# Mutations in a minibinder designed against CheW

The target is the bacterial chemotaxis protein CheW.

Target sequence: MPSKTTMAGHLSLFDDDLEELDLSIIHRQGTQLITFMLGQEKYGLKILSVRELVSYPETITRIPGMPAFIVGMINLRGLVVPVMDLRIRFQMESLDYNQFTVIVIVQVENKLVGLIVDSVADVVYLEEETTQSSKDLTTSIDTKFISGVANIKDDMVILLDADYLLSEEELQLIPQQSTGPQPT

Starting binder sequence: PPPPIKMEKTPNSITVQAGDEFKLTFYPEDGMATIDIDIKRPINDEEVEAFSELLKLFKKWQKERQ

A model of the two together, with the target as the first chain:
């Protein structure tokens, strides 16, 4: 029985015990999200999936033969990065792009994909106890894209997973950006 | 102890960094922010705050564009 370690007779030992327990309570646990807007709804992506934020450029180069939700591509320091319009992907009403429009660059497996969003909002901390299954909520977007829903700072945040945004078949339509043959 | 948050401002960039594994850079002239996070642990509260401040700078830049 490690009574000397658990006794914490000194305040710093108490702080160590409180730090161990309070790290699970005081310091937020879970996933950090970047949030963004599509219309009046707030969405979230894991920060670790995001590589870059790019203000929407005045022009995007079209790519023939891609699905409608891939509206074009951008040149990201020599890499060709296709850009997905999330409103089109989610079958939402289209709105014009403006000065607040952002392309969020995410990594999906070994490929970079840009996501057009209306605006970026904030970085928030997701706690698992605030997350609800998408099966418990009715939304206008297809639940296959949704990993959960959470209330954060009085806002409902629809949780997306970058890996859910493209099917395996759709991901294969995106050219390799780093190396040669497709993995089998 | 966790590495301290360090902010560096150059004519072309604003960088917030903690050690070698957490680096955020905003490039005002390009309207671009890079996110270089290679941490195997959860991001701590100071790092989340730094990211939030970088987003505020990015959004302020968007609002003030001519």
């Amino acid at each position: 029985m490690p009574s000397k370690t658990t006794m914490a007779g000194h305040l710093s030992l108490f702080d160590d015990d409180l730090e161990e327990l309070d790290l699970s309570i005081i310091h937020r646990q879970g996933t950090q999200l970047i949030t963004f807007m599509l219309g009046q709804e707030k969405y979230g992506l894991k920060i670790l999936s995001v590589r870059e934020l790019v203000s929407y450029p005045e022009t995007i180069t079209r790519i023939p033969g891609m699905p409608a939700f891939i509206v074009g591509m951008i040149n990201l320091r020599g890499l060709v990065v296709p850009v997905m319009d999330l409103r089109i992907r989610f079958q939402m009403e289209s709105l014009d792009y403006n000065q607040f429009t952002v392309i969020v660059i995410v990594q999906v497996e070994n490929k970079l994909v840009g996501l057009i969003v209306d605006s970026v909002a904030d970085v928030v901390y997701l706690e698992e106890e605030t997350t609800q299954s998408s099966k418990d909520l009715t939304t206008s977007i297809d639940t296959k894209f949704i990993s959960g829903v959470a209330n954060i700072k009085d806002d409902m945040v629809i949780l997306l997973d970058a890996d859910y945004l493209l099917s395996e078949e759709e991901l294969q339509l995106i050219p390799q950006q780093s190396t040669g043959p497709q993995p089998t | 102890p966790p590495p301290p948050i360090k902010m560096e401002k150059t004519p072309n960039s604003i960088t917030v960094q903690a050690g070698d594994e957490f680096k955020l850079t905003f490039y005002p002239e390009d309207g671009m922010a890079t996110i270089d996070i290679d941490i195997k642990r959860p991001i701590n509260d100071e790092e989340v705050e730094a990211f939030s401040e970088l987003l505020k700078l990015f959004k302020k830049w968007q609002k003030e564009r001519q």

All structures and binding effects described here are computed rather than measured.

## 1. I37V

Introduced into this binder, I37V is predicted to be neutral for binding. This strand residue rests against target L48 with either side chain, suggesting that the extra carbon of isoleucine adds little. The starting design remains the current lead.

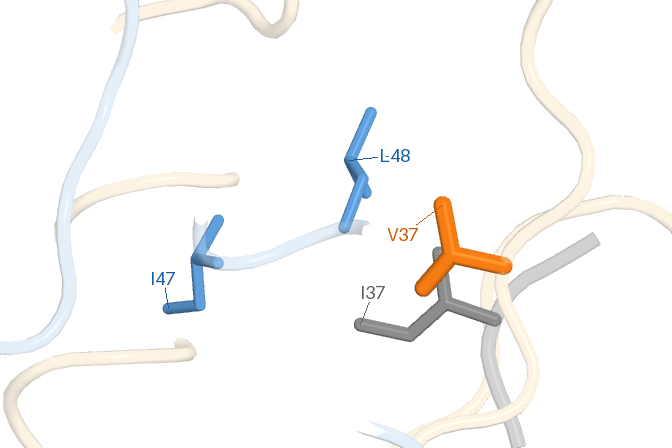
Binder mutation I37V near target I47 and L48, with the old side chain in gray, the new one in orange and target residues in blue. Only one of the repeated predictions is pictured each time, with dashes for its possible hydrogen bonds; some don't hold up in repeat predictions, and the text doesn't count them.

## 2. I43N/F51V

As modelled, I43N/F51V is a loss for binding. In a binder loop, I43 lies against target Q32, whereas N43 finds no stable partner. In the binder helix, V51 still touches target I47 and V123, but probably covers this hydrophobic patch less fully than phenylalanine. Either mutation could be responsible, and neither is kept.

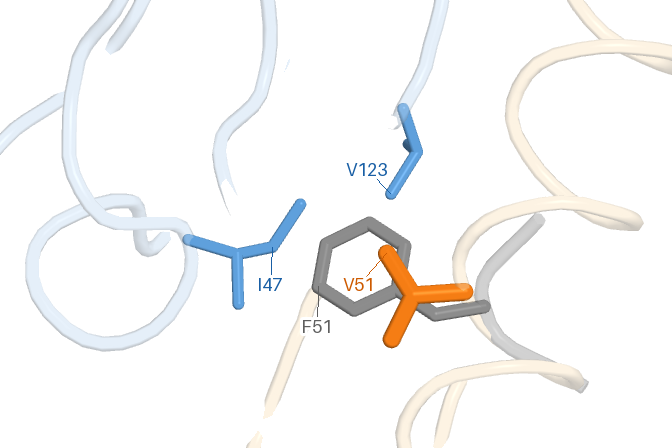
F51V near target I47 and V123, with the old binder superimposed on the new pose.

## 3. S52V/Q62I

One would expect the S52V/Q62I variant to bind far more weakly than the current lead. In the lead's helix, S52 hydrogen-bonds to target D122, and Q62 to the backbone of target Q99 and F100. Aliphatic side chains cannot form these bonds, which may explain the loss, although the variant cannot be placed reliably on CheW. It is discarded.

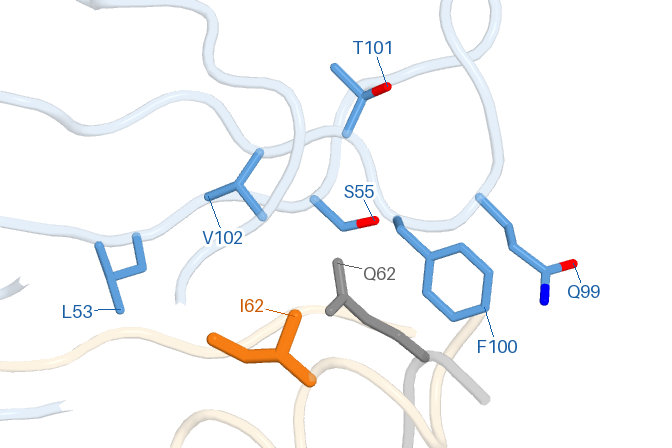
Q62I near target Q99, F100 and V102, with the variant superimposed on the earlier pose.

## 4. M32Y/Q62F

In this binder, M32Y/Q62F is a predicted setback for binding. On the binder strand, Y32 packs against target E52, V54 and R77, which methionine only grazes. Binder F62 contacts target S55, F100 and V102 but forfeits the glutamine's hydrogen bonds, and the pose shifts. The added packing apparently does not compensate, and the lead is unchanged.

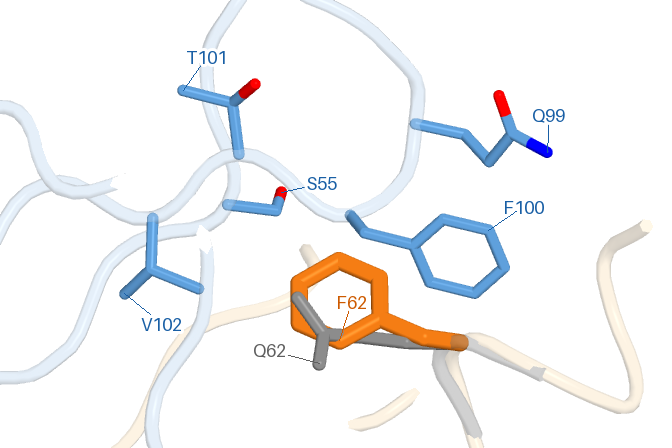
Q62F near target S55, F100 and V102, with the old binder superimposed on the new pose.

## 5. A33V/L55W

By computation, A33V/L55W is a large loss for binding. Binder V33 retains the backbone hydrogen bond with target L53 and adds packing there. On the helix, W55 also reaches target L53, along with V120 and A121, but gives up leucine's contacts with D122 and V123. Binder F58 loses its hold on target L53, suggesting that the larger side chains crowd this spot. Both are dropped.

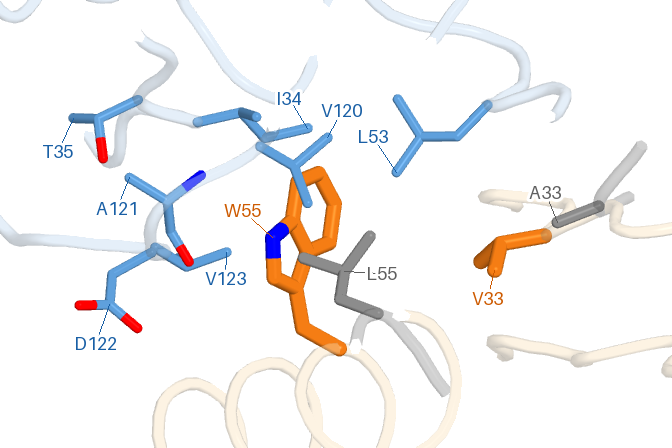
A33V and L55W near target I34, L53, V120 and A121.

## 6. I35M/K59D

The I35M/K59D variant is expected to bind about as tightly as the current lead. Binder M35 preserves the strand's backbone bond with target R51, while its packing moves from target V50 toward L53. On the helix, D59 loses lysine's contacts with target V120 and the A121 backbone. Those contacts may be dispensable, or the two effects may cancel. Neither mutation is adopted.

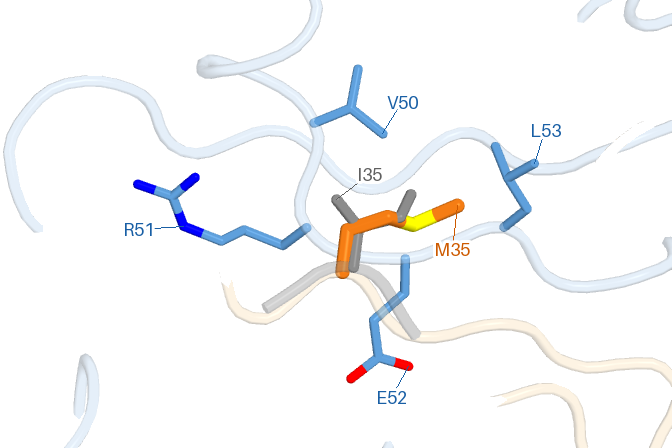
I35M near target V50, R51, E52 and L53.

## 7. M32I/K63R

Introduced together, M32I/K63R is a predicted improvement for binding. Two marginal contacts become firmer: I32 on the strand settles against target V54, and R63 on the helix against target F100. Binder L55 also trades target V123 for V120. The benefit plausibly comes from adding packing while preserving the bonds of binder Q62, but cannot be assigned to either mutation alone. This variant becomes the current lead.

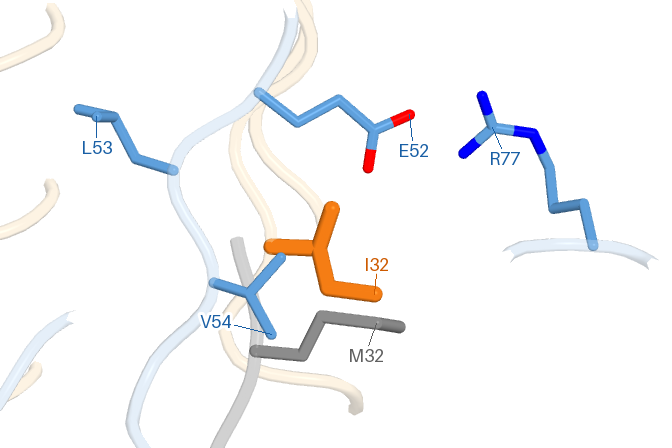
M32I near target E52, L53, V54 and R77.

## 8. F51N/Q62A

As modelled, F51N/Q62A is a severe loss for binding. Polar N51 keeps target V123 but loses I47, while A62 cannot reproduce the glutamine side chain's bonds to target Q99 and F100. The pose shifts, and binder G31, A33 and I35 lose their original backbone pairings with CheW. Weakening two separate helix contacts may thus unsettle the strand too. The variant is rejected.

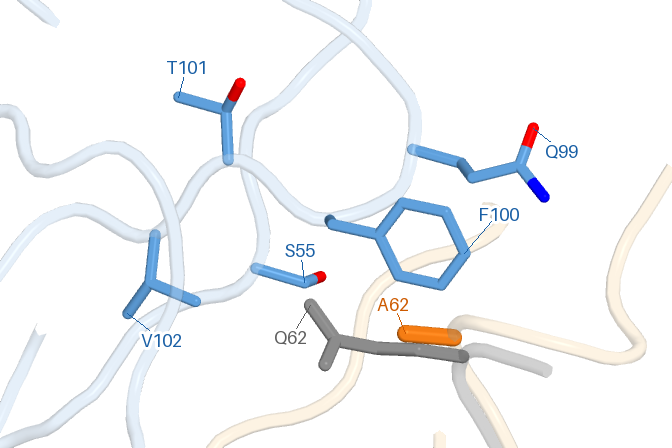
Q62A near target Q99, F100 and V102.

## 9. T34N

One would expect the T34N variant to bind about as tightly as the current lead. The strand residue still lies against target E52 and now hydrogen-bonds to it. Among other rearrangements, binder G31 loses its backbone bond with target S55, possibly offsetting that gain. The lead retains T34.

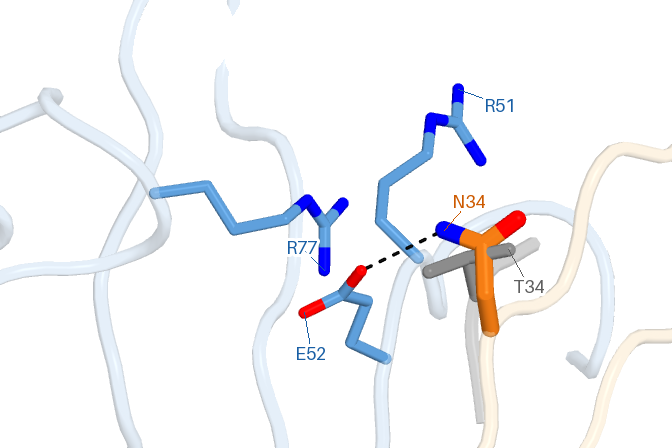
T34N near target R51, E52 and R77.

## 10. L55K

Introduced into this binder, L55K is a predicted setback for binding. Leucine in the helix contacts target I34, V120 and D122. Lysine instead forms a salt bridge with target D122 and a hydrogen bond to the A121 backbone, and the pose shifts. These polar interactions seem not to repay the lost hydrophobic contact and the cost of desolvating a charge. The lead retains L55.

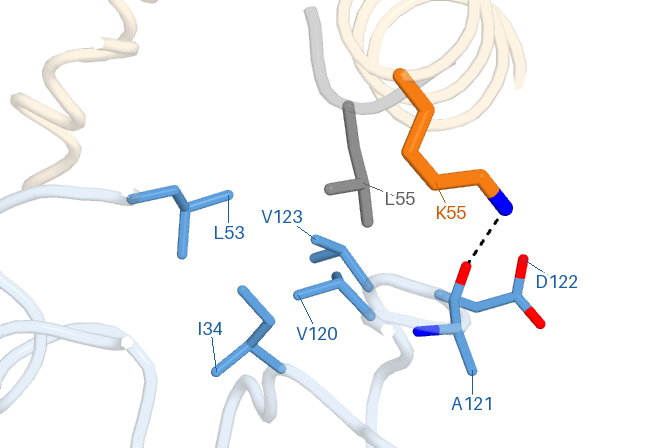
L55K near target I34, V120, A121 and D122.

## 11. I37L/K59R

By computation, I37L/K59R makes little difference to binding. Binder L37 maintains the contact with target L48, and binder R59 keeps the hydrogen bond to the target A121 backbone while losing V120. Both substitutions largely conserve the original chemistry, which probably explains the result. Neither is carried forward.

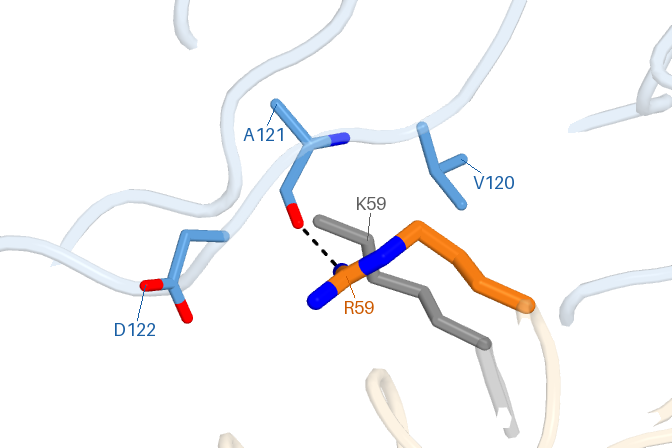
K59R near target V120, A121 and D122.

## 12. I43L/F51L

The I43L/F51L variant is expected to bind more tightly than the current lead. The lead's loop residue I43 touches target L48, whereas L43 contacts target I47 and hydrogen-bonds through its backbone to Q32. On the helix, L51 retains target I47 and V123 and adds I34. Leucine may fit this hydrophobic patch better than phenylalanine while covering more than valine or asparagine, although neither mutation is tested alone. This variant becomes the current lead.

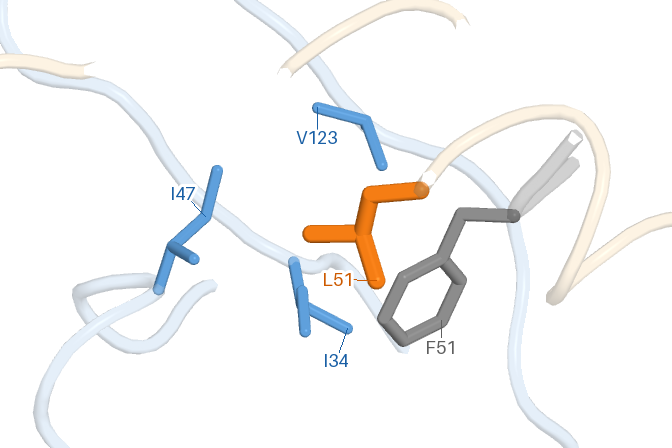
F51L near target I34, I47 and V123.

## 13. D45Y/E49I

In this binder, D45Y/E49I is predicted to be neutral for binding. Early in the helix, D45 hydrogen-bonds to target H27. Y45 bonds to the same residue through its backbone and leans on target L23, apparently an even exchange. Binder E49 only brushes target L11, and I49 has no lasting contact. The lead is unchanged.

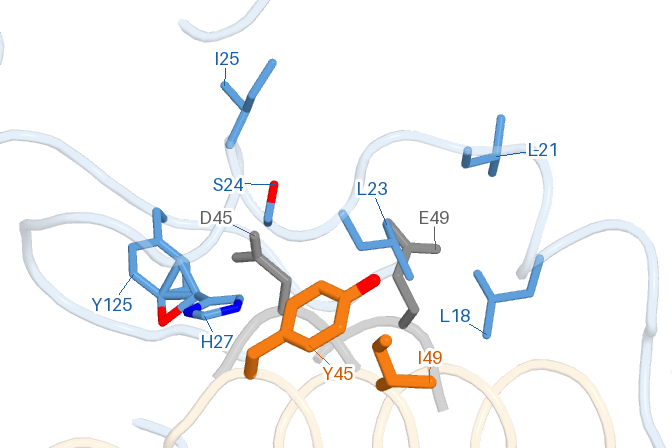
D45Y and E49I near target L23, I25, H27 and Y125.

## 14. D36E

As modelled, D36E is a gain for binding. On the binder strand, D36 has no stable partner, but the longer E36 forms a salt bridge with target R77 and lies against target E52 despite their shared negative charge. The pose shifts, and the backbone of binder A33 now pairs with target S55 instead of L53. The salt bridge, the new strand register or both presumably outweigh the repulsion. This variant becomes the current lead.

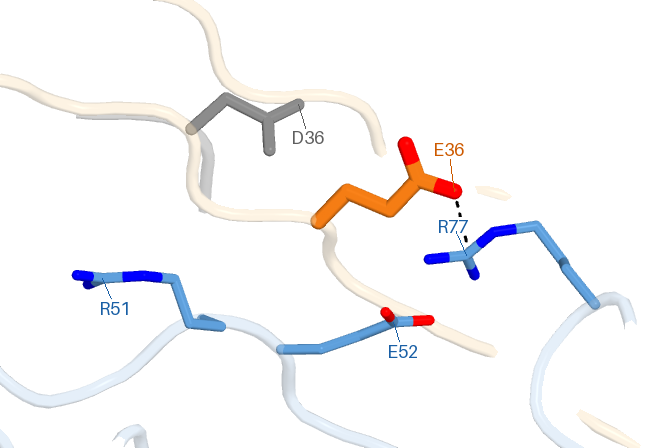
D36E near target R51, E52 and R77, with the old binder superimposed on the new pose.

## 15. D45T

One would expect the D45T variant to bind about as tightly as the current lead. Binder D45 hydrogen-bonds to target H27 and Y125, whereas T45 makes no persistent contact. The pose shifts, and binder K59 gains a bond to the target V120 backbone. As with tyrosine at position 45, the aspartate's contacts appear replaceable. The mutation is not adopted.

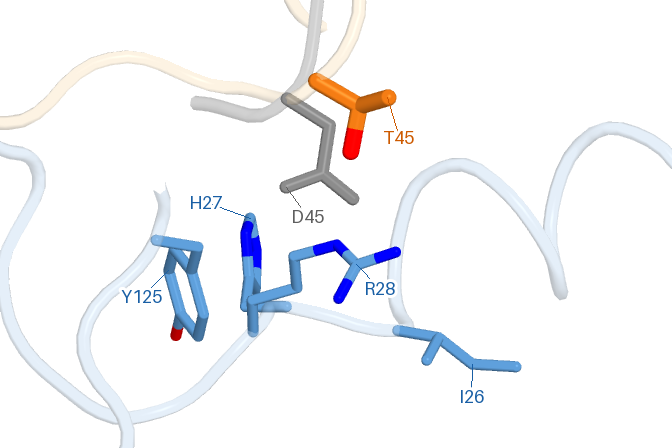
D45T near target I26, H27, R28 and Y125.

## Final design and predicted preferences of CheW

The best design carries M32I/D36E/I43L/F51L/K63R. It is predicted to bind far better than the starting design, and its interface is modelled with confidence.

Final binder sequence: PPPPIKMEKTPNSITVQAGDEFKLTFYPEDGIATIEIDIKRPLNDEEVEALSELLKLFKKWQRERQ

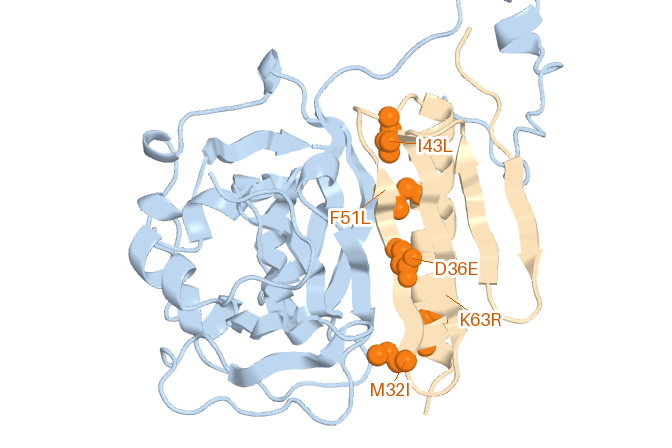
The final complex, with CheW in pale blue, the binder in pale orange and side chains that differ from the start as orange spheres.

The predictions favor a binder strand that pairs with CheW through its backbone, joining binder A33, I35 and I37 to target S55, L53 and R51, respectively. Along this strand, they favor isoleucine at 32 against target V54 and glutamate at 36 within reach of target R77. Of the retained mutations, only D36E is tested in isolation.

In the binder loop and helix, they favor leucines at 43 and 51 over the hydrophobic patch around target I47, and leucine at 55. Aromatic F58, never varied, covers target V102 and V120. Glutamine at 62 supplies hydrogen bonds to the backbone of target Q99 and F100, and every variant replacing it fares worse, though each includes a second mutation. Binder positions 34, 35, 37, 45, 49 and 59 appear to tolerate the substitutions tried.

The predictions argue against lysine at binder position 55 and, on the evidence of paired mutations, against nonpolar residues at 62, small or polar residues at 51, and combined bulk at 33 and 55. A new hydrogen bond or salt bridge does not ensure better predicted binding, and has to be weighed against the contacts it displaces.